The target was an HPt domain-containing protein.

Target sequence: MINFEVLNTYMDNDVDIIFAVFSTYMEDYEDGLERINQLNQDQNWPELFLLSHSLKGILSSFGEESAVSALNNIEEHTRDNIAPDSGDLAIVNKELVTINQQITDYLSNMD

Starting minibinder sequence: MNPRLRRNAPPLVRRIARTLLRMLEEFLARGGRDSPLYENILFMANVARPILAALGPRDPEARRIARAVEEVVRIAREEYRSN

Folding the sequences together gives this model.
């Protein structure tokens, strides 16, 4: 779940920057959950590594901890061409839904 | 691009560029090795680029800021790769 206190501090309490950041995130990563699951099903560990690495970095700036921890574990496994643990995939599946809803709610209140 | 972003694009992109510079300074201060901060620099550049494009290719300030954004990315990438 996004930590808005951390996010606001990181973005200089600038609501227009946050709006731009969230808009870009939804353009680029709204389907991130579907992409993670498809890459795992395809056993495409190099691409799953890259996606997990990118999401981990971005969500860290949102102050998010749960998905970030699970993505770190997925990244470590896929770097070595090892399948992710199902527990970590379950956490990411749950948390990315929550994160997308938080962002959607934020954008609709600003739009 | 969201109409809210388009209406405020010039002052907004200046503030995004300032945030990018702050992120670069912090990245370098941490030794140029912080992978999450590196990815955030790249992501913030992606936030800036469509806004800069919407201002038009002939806007001198937009061109100057676009060059600064790409210079930030270049510096971060060079430092990150050297570690």
């Amino acid at each position: 779940m996004i930590n808005f206190e951390v996010l606001n501090t990181y973005m200089d309490n600038d609501v227009d920057i946050i709006f731009a950041v969230f808009s870009t995130y939804m353009e680029d990563y709204e389907d991130g959950l579907e992409r993670i699951n498809q890459l795992n099903q395809d056993q495409n560990w190099p691409e799953l590594f890259l996606l997990s690495h990118s999401l981990k970095g971005i969500l860290s700036s949102f102050g998010e901890e749960s998905a970030v921890s699970a993505l770190n574990n997925i990244e470590e496994h896929t770097r070595d061409n090892i399948a992710p643990d199902s527990g970590d995939l379950a956490i990411v599946n749950k948390e990315l839904v929550t994160i997308n809803q938080q962002i959607t709610d934020y954008l609709s209140n600003m739009d | 691009m969201n109409p809210r972003l388009r209406r405020n694009a010039p002052p907004l992109v200046r503030r995004i560029a300032r945030t990018l510079l702050r992120m670069l300074e912090e990245f370098l201060a941490r030794g140029g090795r912080d992978s999450p901060l590196y990815e955030n620099i790249l992501f913030m550049a992606n936030v800036a680029r469509p806004i800069l494009a919407a201002l038009g290719p002939r806007d001198p300030e937009a061109r100057r800021i676009a060059r600064a954004v790409e210079e930030v990315v270049r510096i971060a990438r060079e430092e990150y790769r050297s570690n």

All structures and outcomes here reflect a computational model's view of the interface, and none was measured in a laboratory.

The first candidate combined N2A and R22S in the binder and produced far looser predicted binding than its parent, the starting design. In a binder loop, A2 still lay against target F19, as N2 had. In helix 1, serine gave up R22's salt bridge to target D12 and its hydrogen bond to the backbone of target Y10. R22S was thus the likelier cause, although neither substitution was tried alone.

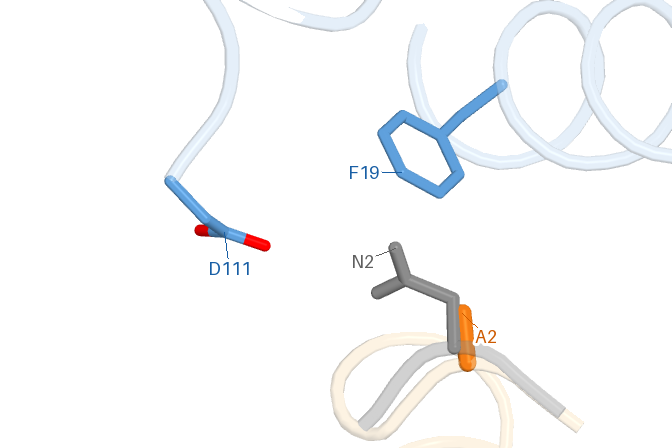
N2A near target F19 and D111, with the old side chain gray, the new one orange and target residues blue. These views use one predicted model apiece and draw its polar contacts as dashes; only those that persist from model to model count as bonds in the text.

The N46D form was predicted to perform on a par with the parent. In binder helix 2, N46 had only grazed target T24, and aspartate placed a negative charge near target D28. Any repulsion appeared to cost little, and the parent was retained.

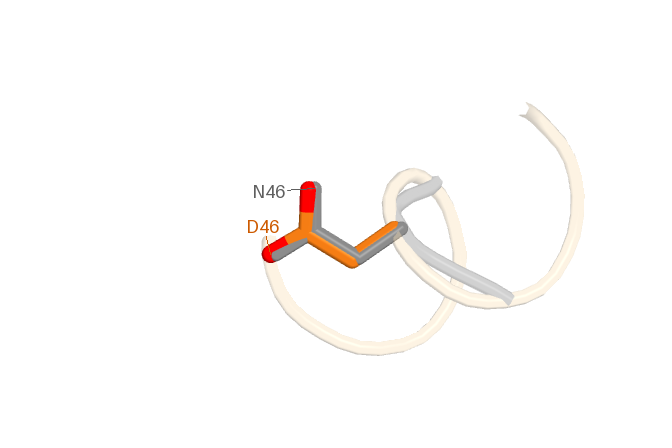
The N46D substitution in the binder.

For M44R, the computed change in binding was a large decrease. M44, in binder helix 2, had nestled against target M11 and V21. Arginine kept only the M11 contact, while binder R22 and M23 lost their hold on target Y10. A charged group probably suited this nonpolar patch poorly, and methionine stayed.

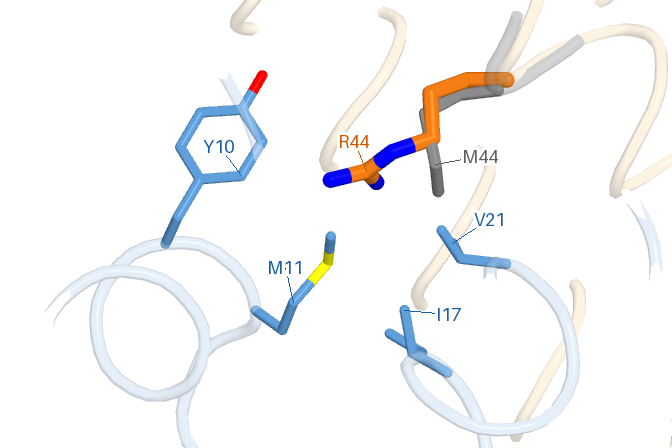
M44R among target Y10, M11, I17 and V21.

The model estimated that N2H with P36D boosted binding. Binder H2 kept the contact with target F19 and added a hydrogen bond to target D111. In helix 2, P36 had merely brushed target G57 and S60, whereas aspartate rested on G57 and formed a salt bridge with target K56. Nearby, binder E39 gained packing and a hydrogen bond with target S54, while binder S35 lost its bond to target H53. Either substitution could have supplied the gain, and both passed into the new parent.

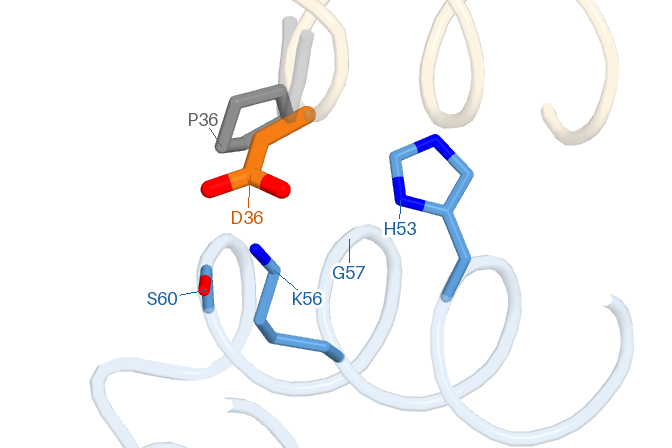
P36D beside target H53, K56, G57 and S60.

Together, D36E and E39R produced much looser modelled binding than this parent and were discarded. Binder E36 preserved the salt bridge to target K56, but R39, a turn along helix 2, lost target S54 and touched only H53. Binder N40 traded its hydrogen bond to target S61 for one to the I58 backbone, and binder S35 regained its bond to target H53. The charge reversal at position 39 was a plausible cause, though the longer acid at 36 may have contributed.

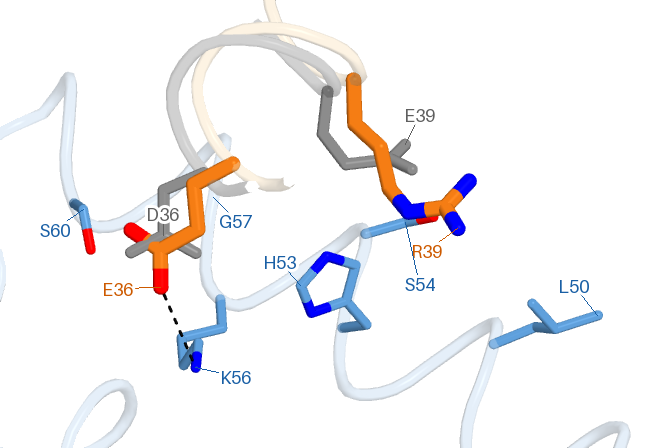
D36E and E39R with target H53, S54, K56 and G57.

Against the target, the N46R form was predicted to perform better than the parent. Asparagine had scarcely reached target T24 and D28, while arginine lay along T24 and formed salt bridges with E27 and D28. Since aspartate had brought no benefit here, length and positive charge seemed to be what this acidic patch rewarded. The candidate became the parent.

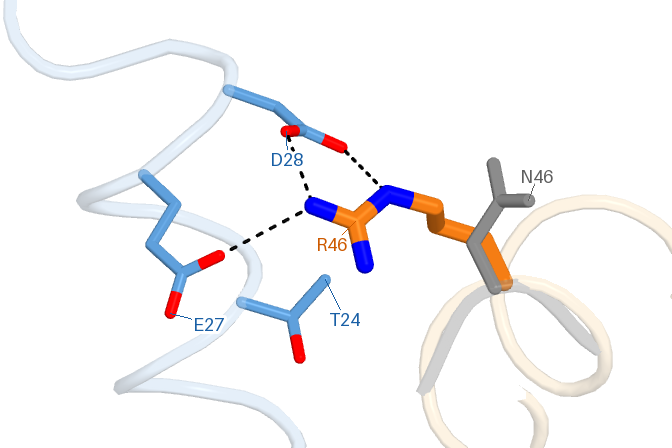
N46R beside target T24, E27 and D28.

For L12Y with D36W, the predicted effect was a steep fall in binding, and neither was kept. In the parent, L12 of helix 1 sat against target D16 and I17, and binder D36 paired with target K56. The candidate could not be placed reliably on the target, so its contacts offered no explanation.

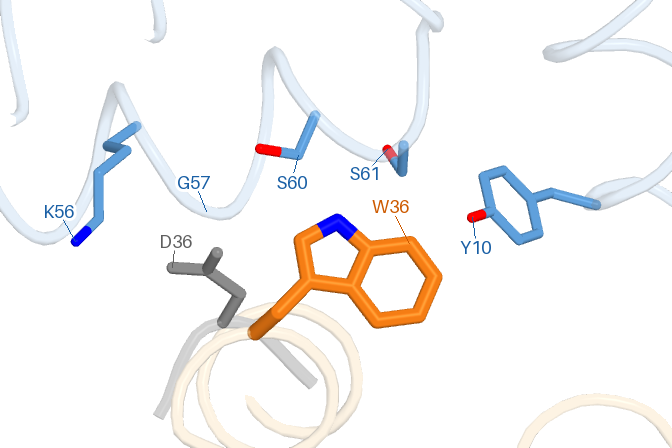
D36W with target Y10, K56, G57, S60 and S61.

By the model's estimate, R46W diminished binding. Tryptophan made a hydrogen bond to target D28 but forfeited the salt bridges and the packing on target T24, and binder F43 lost contact with target Y29. Bulk apparently could not replace charge, so arginine remained.

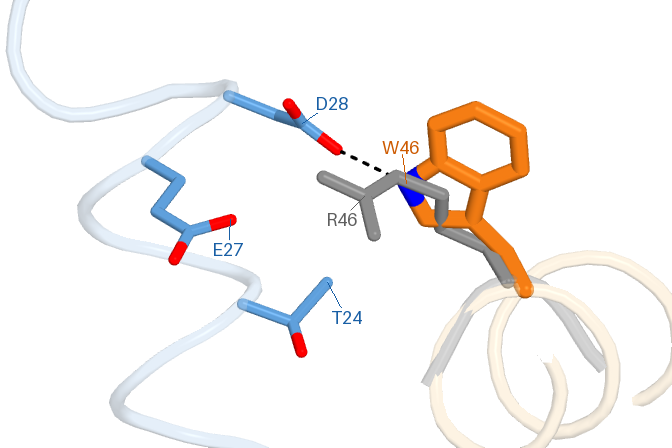
R46W beside target T24, E27 and D28.

L5M and L12F, both in binder helix 1, gave looser predicted binding than the parent and were dropped. Methionine touched target F19 and A20 just as leucine had, and phenylalanine added target A20 to the existing D16 and I17 contacts. The contacts did not explain the decline.

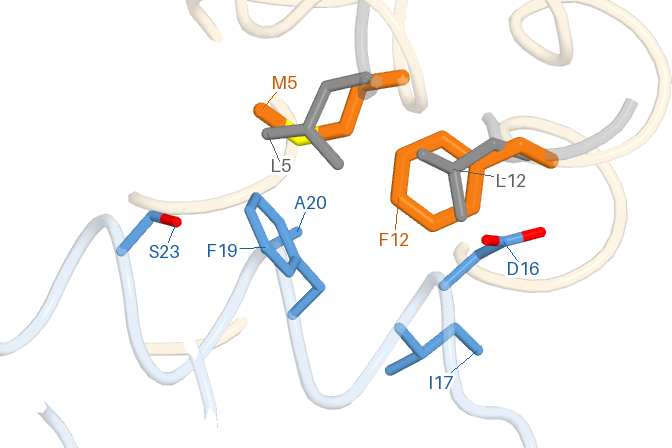
L5M and L12F with target D16, I17, F19 and A20.

The N8D form was expected to bind about as well as the parent. N8, in binder helix 1, had made only glancing contact with target D16. Aspartate brought a like charge close to that residue, and binder M44 lost touch with target M11. Neither change carried an evident penalty, but the parent stood.

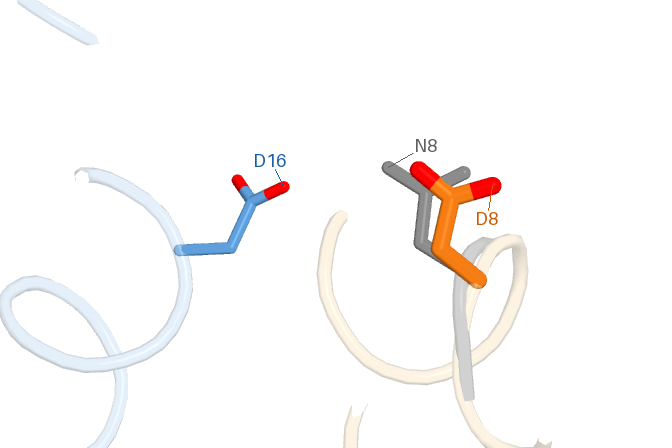
N8D near target D16.

For N40Q, the computed change in binding was an increase. Like asparagine, glutamine at this helix 2 position formed a hydrogen bond to the backbone of target G57. It also bonded to target Y10 and fitted against Y10 and S61. The extra methylene probably let the amide span the two target helices, and the substitution joined the parent.

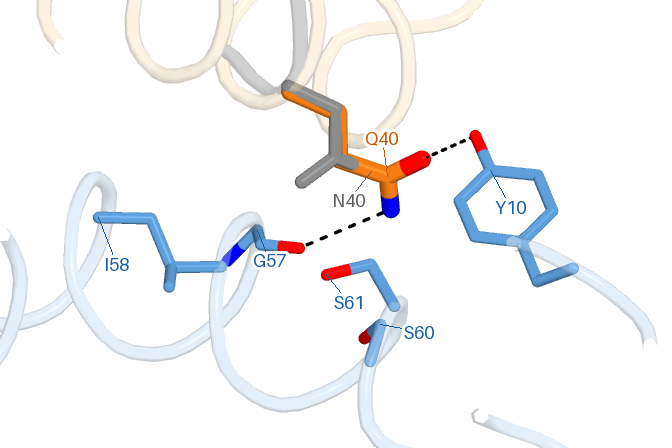
N40Q among target Y10, G57, I58, S60 and S61.

The model estimated that R4M left binding essentially unchanged, and it was not adopted. Methionine in binder helix 1 preserved arginine's packing against target F19 and M110 but lost the salt bridge to target D16. That bridge seemed dispensable, perhaps because binder R15 also paired with D16.

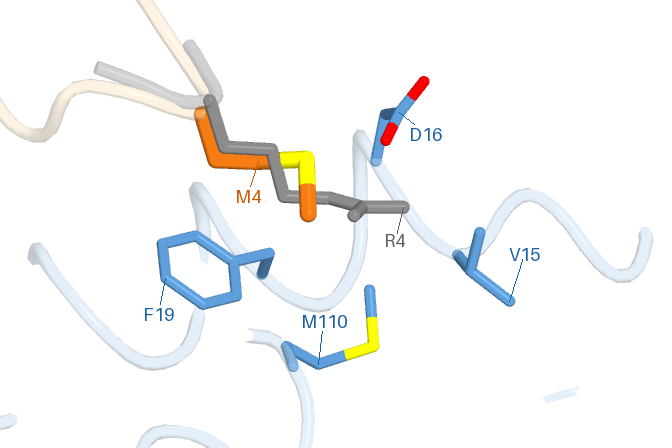
R4M with target V15, D16, F19 and M110.

Compared with the parent, D36Q with E39Y produced looser predicted binding. Binder Q36 still touched target K56 and gained a hydrogen bond to target S60, but the salt bridge was gone. Binder Y39 kept target H53 and lost S54, and binder M23 parted from target Y10. Removing either acid could have been responsible, and both were retained.

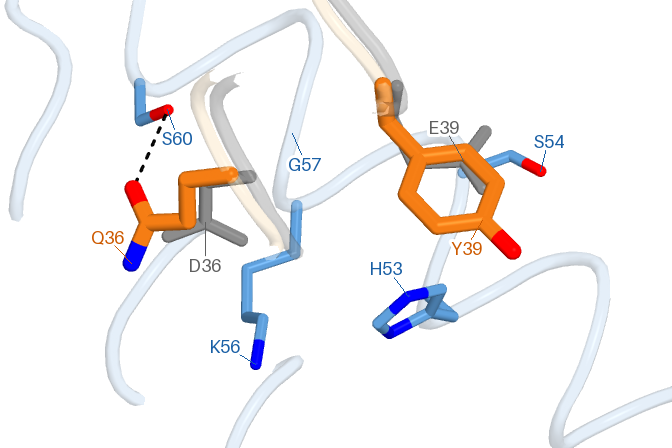
D36Q and E39Y with target H53, S54, K56 and S60.

The form bearing L12V and V47D was predicted to perform far worse than the parent and was set aside. No dependable bound arrangement emerged. Valine may have been too short to replace binder L12 against target D16 and I17. Aspartate, in turn, put a charge where V47 of helix 2 had met the largely nonpolar surface of target A20, V21 and T24. Burying a charge is generally costly, but the two effects were not separated.

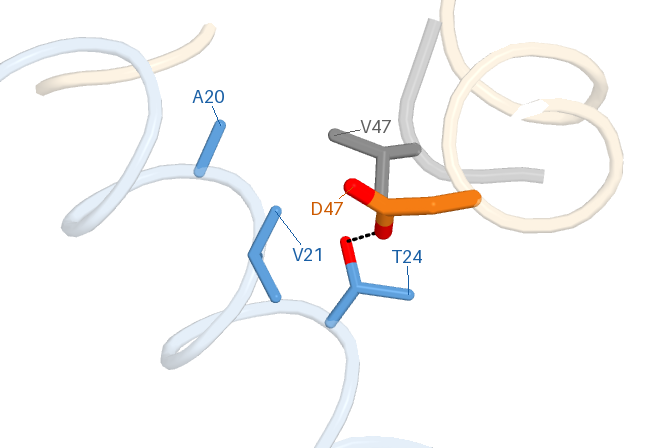
V47D facing target A20, V21 and T24.

For D36Y, the computed change in binding was negligible, and the parent stayed. Tyrosine exchanged the salt bridge and the target G57 contact for packing against target K56 and S60, while binder E39 gained a hydrogen bond to target H53. The salt bridge therefore appeared replaceable.

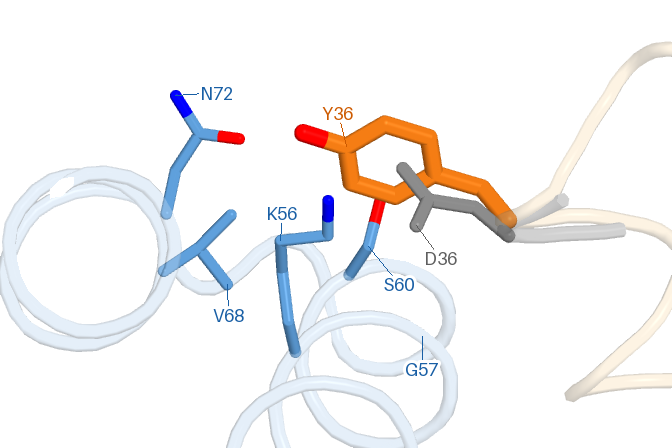
D36Y near target K56, G57, S60, V68 and N72.

In the model's estimate, R4A did not appreciably alter binding, and it was not carried forward. Alanine made no consistent contact where arginine had reached target D16, F19 and M110. Taken with R4M, this suggested that neither charge nor packing at binder position 4 mattered much.

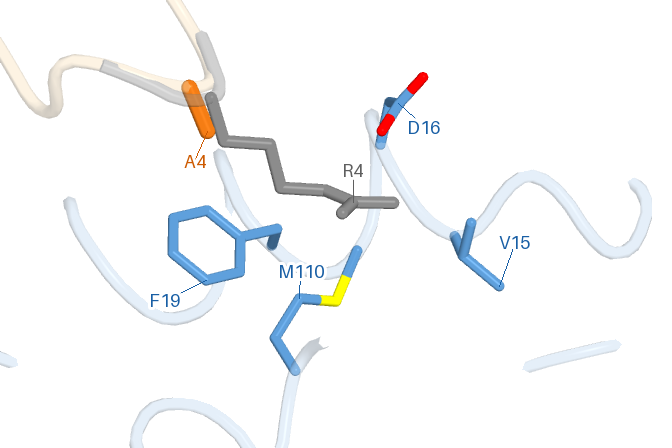
R4A with target V15, D16, F19 and M110.

D36W alone produced far looser predicted binding than the parent and was rejected. Tryptophan abandoned target K56, spread over target Y10, G57, S60 and S61, and bonded to the G57 backbone. Binder E39 lost target S54, binder Q40 switched a hydrogen bond from target Y10 to S61, and binder F43 picked up target V21. Because tyrosine had been tolerated, the larger ring probably did its harm by disturbing its neighbors. This substitution could also have accounted for the earlier result with L12Y.

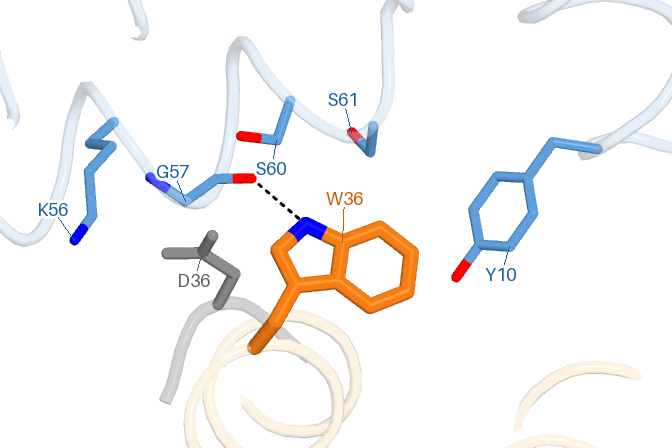
D36W among target Y10, K56, G57, S60 and S61.

The H2V form was predicted to perform on a par with the parent, which was kept. Valine in the binder loop retained target F19 but lost the hydrogen bond to target D111. That bond seemed to add little, hinting that the earlier paired gain owed more to P36D, although P36D was never tried alone.

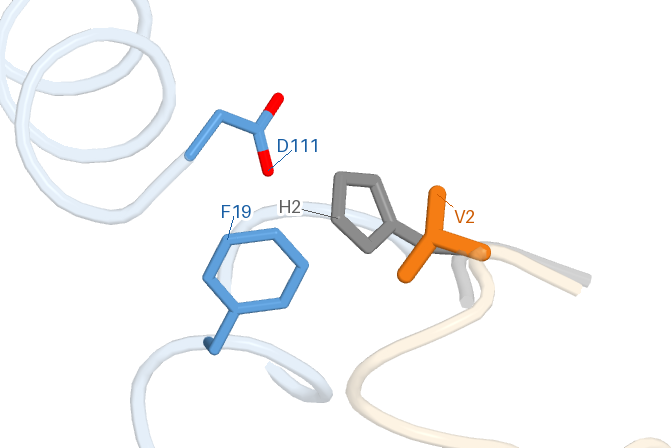
H2V beside target F19 and D111.

The best design carried N2H, P36D, N40Q and N46R. Its interface was modelled with confidence, and its predicted binding was far better than that of the starting design.

Final sequence: MHPRLRRNAPPLVRRIARTLLRMLEEFLARGGRDSDLYEQILFMARVARPILAALGPRDPEARRIARAVEEVVRIAREEYRSN

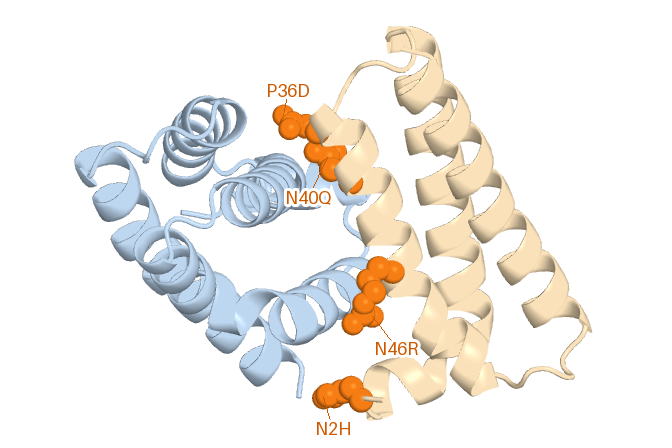
The final complex, with the target pale blue, the binder pale orange and side chains that differ from the start as orange spheres.

The predictions favored a binder with a nonpolar center and well-matched polar groups around it. In helix 2, M44 and V47 covered target M11, A20, V21 and T24, while F43, which was never varied, lay against target T24, Y25, Y29 and I58. In helix 1, leucines at 5 and 12 met target D16, I17, F19 and A20, and R22 reached the backbone of target Y10. The clearest gains came from a long, positive side chain at binder position 46, facing target E27 and D28, and from glutamine at 40, linking target Y10 and G57. Aspartate or tyrosine suited position 36 beside target K56. Glutamate seemed preferable at 39 beside target H53 and S54, although that evidence came only from paired substitutions. Binder positions 2, 4 and 8 tolerated the single changes tried.

The predictions disfavored arginine at binder position 44 and tryptophan at 36 or 46. Less certainly, because the substitutions came in pairs, they also argued against a charge at 47, a short side chain at 22, and replacing the leucines at 5 and 12.